Researcher: How does the starting design, an antibody Fv, sit on Cas2, a CRISPR-associated endoribonuclease from Bacillota?

Target sequence: MNRITNNVTLVCYDISNDKLRRKIDNCLKDYGIRLQYSVFLCRIEQTGVERLRRKLANIHSQFEKEYNPRDSLIFVEHIPECQIEFFFDKGIKLSNQEYKIF

Starting design: VH: EVQLVESGGGLVQPGGSLRLSCAASGFFDEDYGMSWVRQAPGKGLEWVASINYDGSKTDYADSVKGRFTISADTSKNTAYLQMNSLRAEDTAVYYCARLVIYLLTFDLWGQGTLVTVSS VL: DIQMTQSPSSLSASVGDRVTITCRASQDIYSWLAWYQQKPGKAPKLLIYSASRLQSGVPSRFSGSGSGTDFTLTISSLQPEDFATYYCQQGLNSPLTFGQGTKVEIK

Modeller: The structures and binding effects are all computed, not measured, and may be mistaken. Numbering is sequential along each chain. Heavy-chain CDR-H3 lies against target Asp30 to Gly32, Arg43 and Ile44, while acidic CDR-H1 residues pair with target Arg51 and Lys55. The light-chain loops cover target Ile33, Arg43 and Glu81. The best design so far serves as the template for each mutant.

Researcher: Heavy-chain Tyr102, in CDR-H3, rests on target Tyr31 and Ile44, with a backbone hydrogen bond to target Arg43. Is Tyr102 to Gln expected to increase affinity?

Modeller: No, a decrease is expected. The mutant has no reliable placement on the target. Glutamine probably cannot replace the ring's broad packing surface.

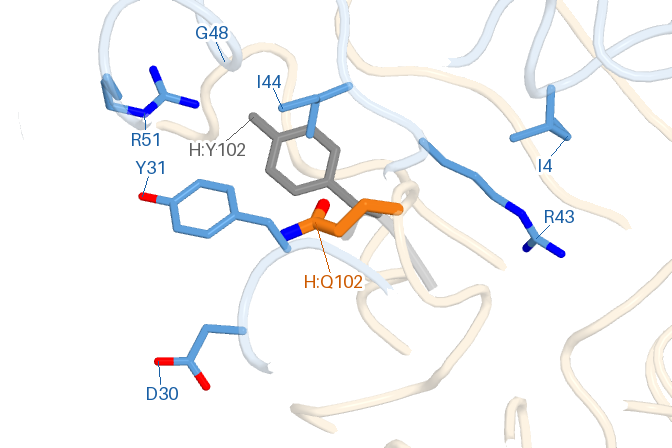
Heavy-chain Tyr102 to Gln is shown near target Tyr31 and Ile44, with the old side chain gray, the new one orange and target residues blue. The close-ups each come from a single predicted structure, whose polar contacts are dashed; the text goes by what most predictions agree on, which may be fewer bonds.

Researcher: Would heavy-chain Tyr102 to Phe, keeping a ring for those same contacts, tighten or loosen the grip?

Modeller: Loosen it, by prediction, and the pose is again uncertain. Only the hydroxyl is missing, which suggests it matters, though the template's contacts don't show why.

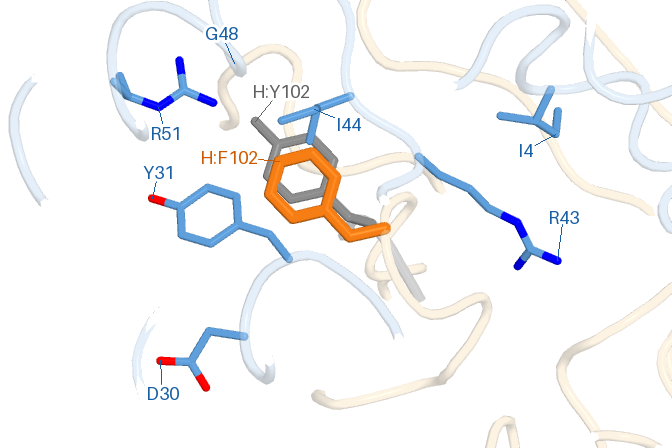
Heavy-chain Tyr102 to Phe is shown near target Tyr31, Ile44 and Arg51.

Researcher: Heavy-chain Asp59, in CDR-H2, grazes target Met1 and Asn2. Light-chain Trp32, in CDR-L1, lies on target Gly32, Ile33 and Arg43 and hydrogen-bonds to target Glu81. Is Asp59 to Ser with Trp32 to Tyr predicted to strengthen or weaken binding?

Modeller: Neither; predicted binding stays about the same, so the template stands. The pose shifts, bringing Ser59 and its neighbours against target Ile101 and Phe102. Tyr32 hydrogen-bonds to target Arg43 but loses Gly32 and Glu81. Gains and losses may cancel.

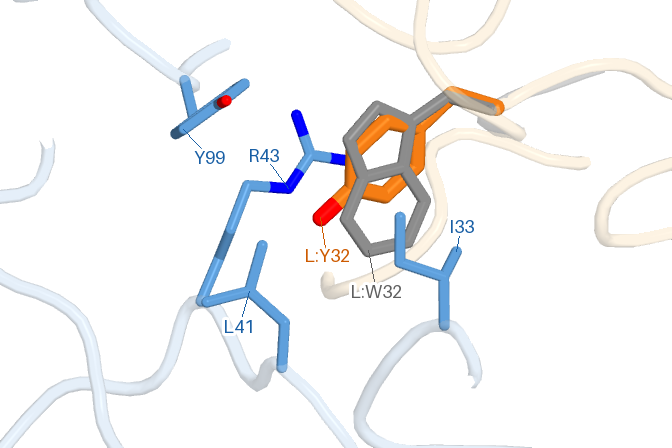
Light-chain Trp32 to Tyr is shown near target Ile33 and Arg43, with the old binder laid onto the new pose.

Researcher: What's the verdict on heavy-chain Asp59 to Phe alone, at that same light contact?

Modeller: Unfavourable, with much weaker predicted binding and no dependable pose. A bulky ring may not fit beside the target's N-terminus.

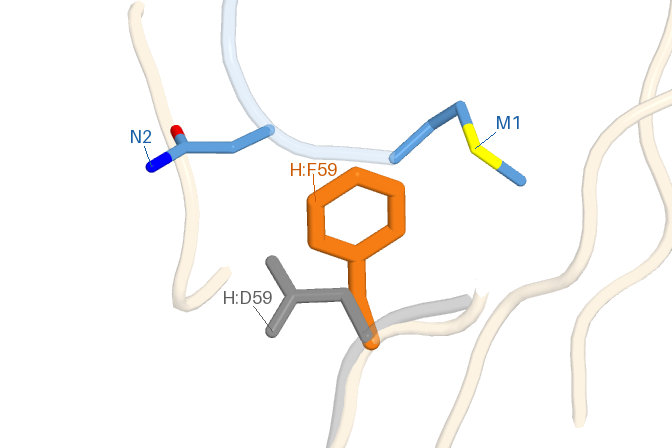
Heavy-chain Asp59 to Phe is shown near target Met1 and Asn2, laid onto the earlier pose.

Researcher: Light-chain Tyr30, in CDR-L1, leans on target Glu81 and Phe86. Is Tyr30 to Gln expected to raise affinity?

Modeller: Yes, an increase is expected, and this becomes the template. Gln30 hydrogen-bonds to target Glu81 and touches Leu94. The pose also shifts: heavy-chain Lys57 and Ile101 reach target Phe102, and heavy-chain Asp59 pairs with target Lys100. Both the polar bond and this hold on the target's C-terminal tail may help.

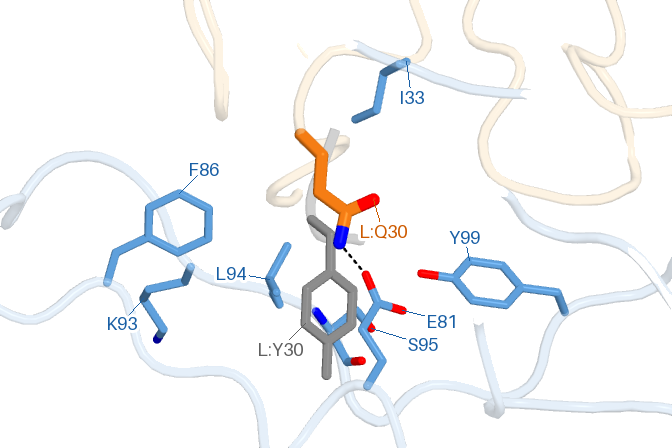
Light-chain Tyr30 to Gln is shown near target Glu81, Phe86 and Leu94.

Researcher: Heavy-chain Tyr102 retains its contacts and now also hydrogen-bonds to target Arg51. Would Tyr102 to Leu tighten or loosen the grip?

Modeller: Loosen it greatly, the prediction says, leaving no trustworthy pose. Leucine has neither ring nor hydroxyl, so hydrophobicity alone seems insufficient.

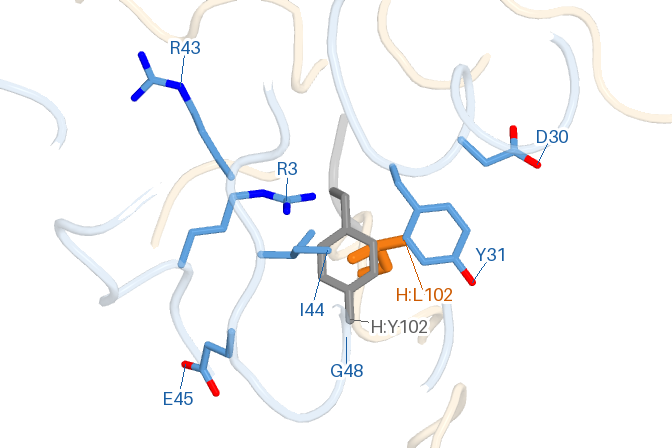
Heavy-chain Tyr102 to Leu is shown near target Tyr31, Arg43 and Ile44.

Researcher: On this template, is heavy-chain Tyr102 to Phe predicted to strengthen or weaken binding?

Modeller: Predicted to weaken it sharply. Phe102 keeps the packing and backbone bond, and touches target Gly48, but loses the hydrogen bond to target Arg51. That points to the hydroxyl again, although this particular bond cannot explain the earlier Phe result.

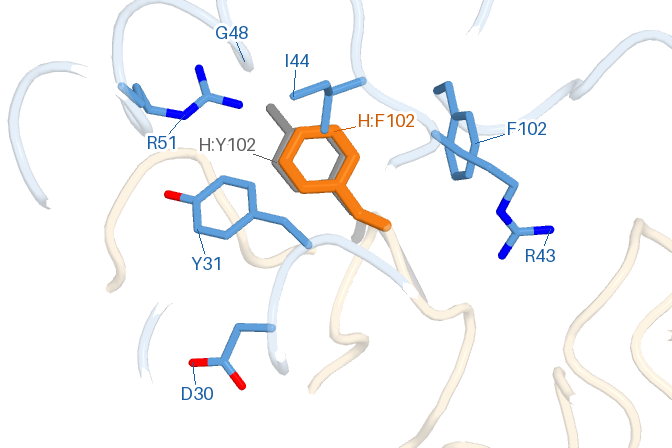
Heavy-chain Tyr102 to Phe is shown near target Tyr31, Gly48 and Arg51.

Researcher: Heavy-chain Leu104, in CDR-H3, now sits against target Phe102. What's the verdict on Leu104 to Met?

Modeller: Unfavourable, with far weaker computed binding and an unresolved pose. Branched leucine may support that ring better than flexible methionine does.

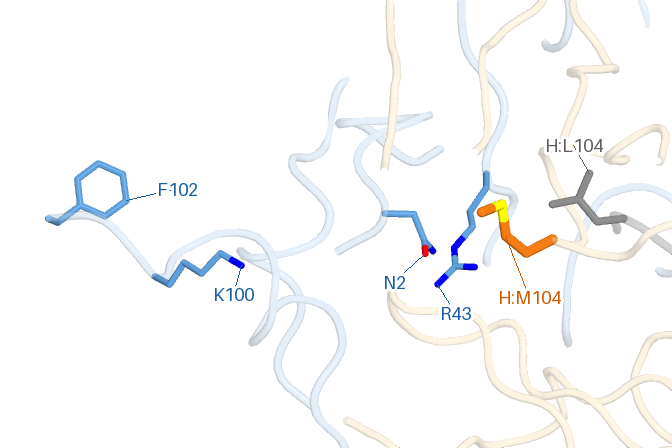
Heavy-chain Leu104 to Met is shown near target Arg43 and Phe102.

Researcher: Heavy-chain Leu103 covers target Asp30 and Gly32, and light-chain Gly91, in CDR-L3, makes a backbone hydrogen bond to target Arg43. Is Leu103 to Trp with Gly91 to Ile expected to increase affinity?

Modeller: No, a large decrease is expected, with no convincing pose. Both mutations add bulk at close contacts, so crowding is plausible, but neither can be singled out.

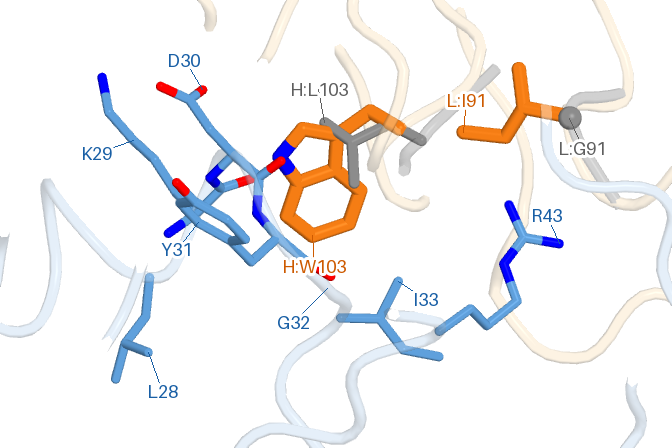
Heavy-chain Leu103 to Trp and light-chain Gly91 to Ile are shown near target Asp30, Gly32 and Arg43, laid onto the earlier pose.

Researcher: Heavy-chain Thr105, in CDR-H3, has no lasting target contact, while light-chain Gln30 meets target Glu81 and Leu94. Would Thr105 to Asn with Gln30 to Arg tighten or loosen the grip?

Modeller: Tighten it, as modelled, so both enter the template. Arg30 forms a salt bridge with target Glu81, touches Leu94 and Gln97, and hydrogen-bonds to the Ser95 backbone. Asn105 makes no steady contact. The charge pair looks helpful, but this mutant cannot apportion the credit.

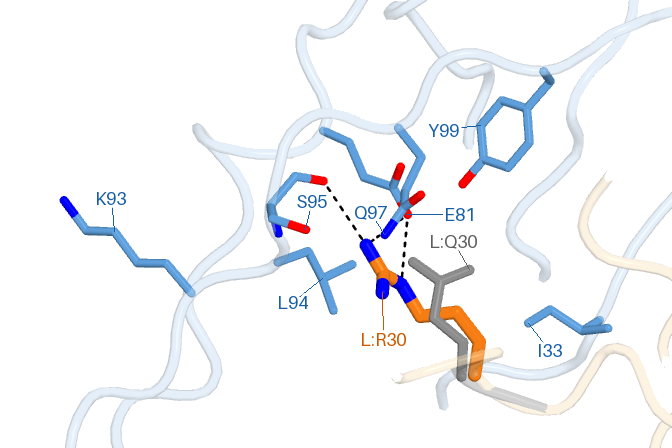
Light-chain Gln30 to Arg is shown near target Glu81, Ser95 and Gln97.

Researcher: Heavy-chain Lys57, in CDR-H2, rests on target Phe102. Is Lys57 to Ser predicted to strengthen or weaken binding?

Modeller: Predicted to strengthen it, and it is carried forward. Ser57 keeps that contact, and both it and heavy-chain Thr58 hydrogen-bond to the backbone of target Met1. Heavy-chain Asp59 trades target Lys100 for Asn2. A short polar side chain probably lets the loop approach more closely.

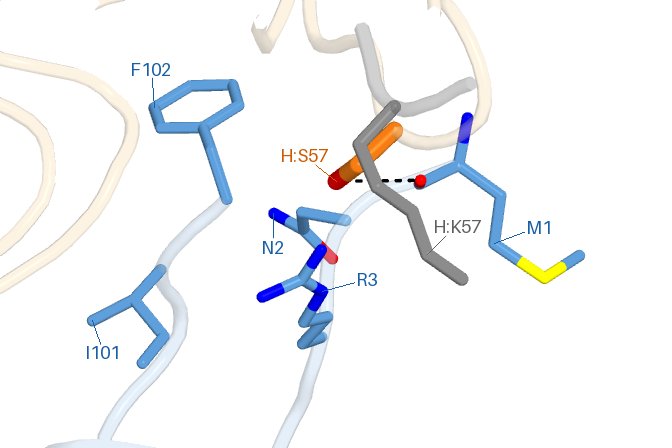
Heavy-chain Lys57 to Ser is shown near target Met1, Asn2 and Phe102.

Researcher: Heavy-chain Asp59 now hydrogen-bonds to target Asn2 and touches target Phe102. What's the verdict on Asp59 to Asn?

Modeller: Unfavourable, with weaker predicted binding. Asn59 keeps only target Phe102, and the neighbouring side-chain bonds to target Met1 disappear. The carboxylate seems to organise this arrangement, although serine was tolerated in the earlier double mutant.

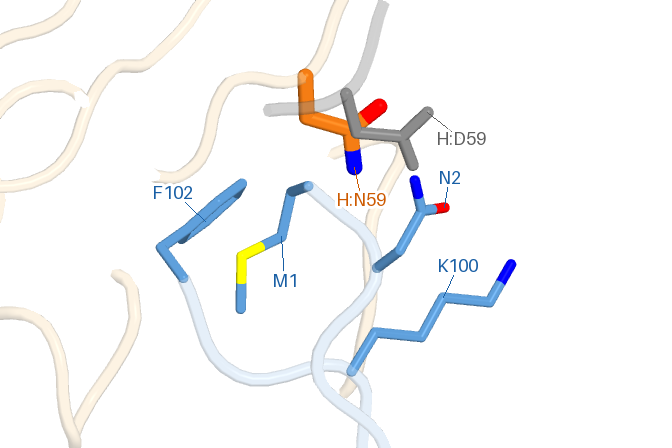
Heavy-chain Asp59 to Asn is shown near target Met1, Asn2 and Phe102.

Researcher: Light-chain Arg53, in CDR-L2, pairs with target Asp25, hydrogen-bonds to Asn26, lies against Lys29 and sits near Arg34. Is Arg53 to Asp expected to increase affinity?

Modeller: Yes, an increase is expected, giving a new template. Asp53 forms a salt bridge with target Lys29 and removes the like-charge encounter with Arg34, which plausibly outweighs the lost bonds. Elsewhere, heavy-chain Ser57 and Thr58 leave target Met1 for Lys100, with Ser57 also bonding to the target's Ile101 backbone.

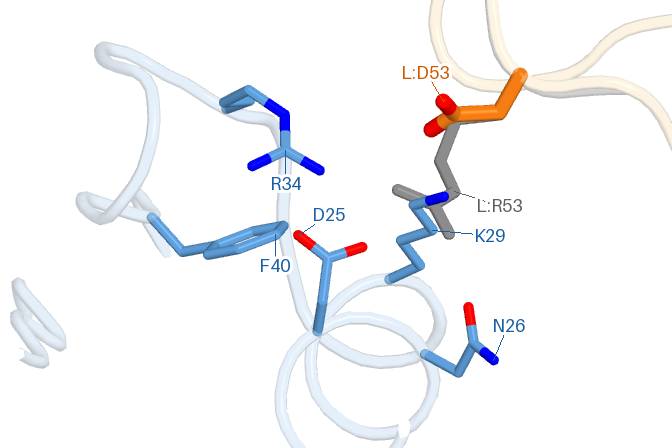
Light-chain Arg53 to Asp is shown near target Asp25, Lys29 and Arg34.

Researcher: Light-chain Asn93, in CDR-L3, hydrogen-bonds to the backbone of target Glu98 and Lys100. Would Asn93 to Asp tighten or loosen the grip?

Modeller: Loosen it, in the prediction. Asp93 gains a salt bridge to target Arg3 and touches Tyr99, but loses the Glu98 bond. Light-chain Arg30 also loses its bond to target Ser95. Asparagine can donate a hydrogen bond as well as accept one, which may suit exposed backbone better.

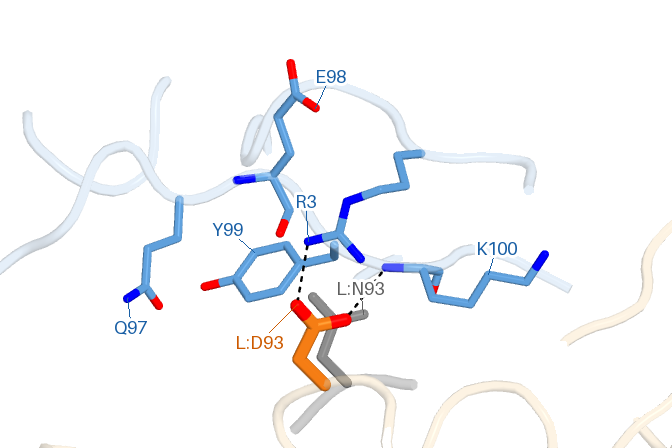
Light-chain Asn93 to Asp is shown near target Arg3, Glu98 and Lys100.

Researcher: Light-chain Arg30 still holds target Glu81, Leu94 and Ser95. Is reverting Arg30 to Gln predicted to strengthen or weaken binding?

Modeller: Neither; predicted binding barely changes, and Arg stays. Gln30 hydrogen-bonds to target Glu81 and touches Leu94, so the salt bridge and Ser95 bond appear dispensable. That cautions against crediting arginine for the earlier double mutant's gain.

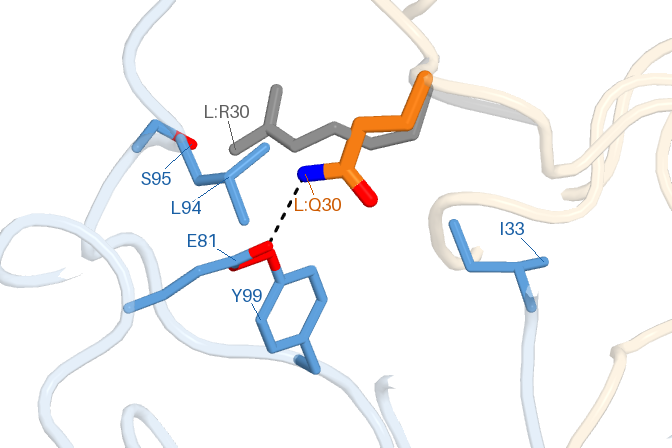
Light-chain Arg30 to Gln is shown near target Glu81, Leu94 and Ser95.

Researcher: And the verdict on light-chain Arg30 to Lys, facing those same partners?

Modeller: Neutral. Predicted binding is essentially unchanged, so the template remains. Lys30 pairs with target Glu81, touches Ile33 and Leu94, and hydrogen-bonds to Tyr99 instead of Ser95. Several long polar side chains seem to serve here.

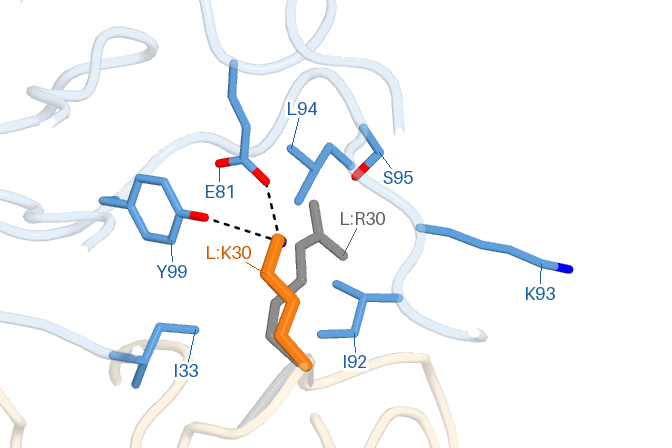
Light-chain Arg30 to Lys is shown near target Glu81, Leu94 and Tyr99.

Researcher: Which design is best overall?

Modeller: The one carrying heavy-chain Lys57 to Ser and Thr105 to Asn, with light-chain Tyr30 to Arg and Arg53 to Asp. Its predicted binding is far better than at the start, and its interface is modelled with confidence.

Final design: VH: EVQLVESGGGLVQPGGSLRLSCAASGFFDEDYGMSWVRQAPGKGLEWVASINYDGSSTDYADSVKGRFTISADTSKNTAYLQMNSLRAEDTAVYYCARLVIYLLNFDLWGQGTLVTVSS VL: DIQMTQSPSSLSASVGDRVTITCRASQDIRSWLAWYQQKPGKAPKLLIYSASDLQSGVPSRFSGSGSGTDFTLTISSLQPEDFATYYCQQGLNSPLTFGQGTKVEIK

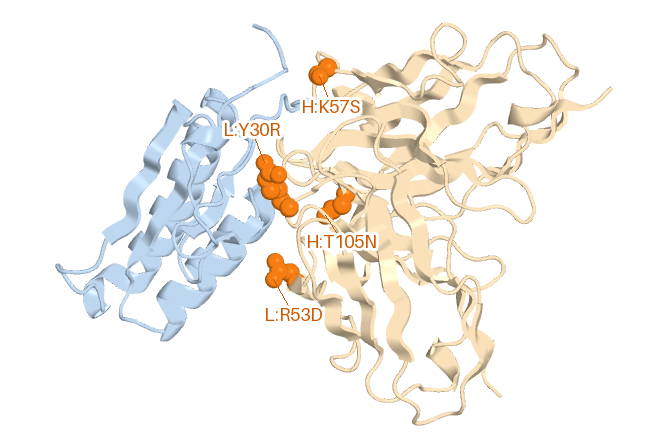
The whole final complex is shown with the target pale blue, the binder pale orange and side chains that differ from the start as orange spheres.

Researcher: What does this target want from a binder?

Modeller: The predictions favor tyrosine at heavy-chain 102, its ring against target Tyr31 and Ile44 and its hydroxyl available for bonding. Around it, acidic CDR-H1 residues meet target Arg51 and Lys55, and CDR-H3 and CDR-L3 backbones hold target Arg43. The target's tail suits leucine at heavy-chain 104, small polar serine at 57, aspartate at 59 and asparagine at light-chain 93. Light-chain 30 does best with a long hydrogen-bond donor facing target Glu81, and light-chain 53 with an acid facing target Lys29.

They argue against replacing heavy-chain Tyr102, putting a bulky ring at heavy-chain 59, or enlarging heavy-chain 103 and light-chain 91 together. Even conservative swaps can cost predicted affinity here, and a new salt bridge may not repay lost hydrogen bonds to the target's backbone.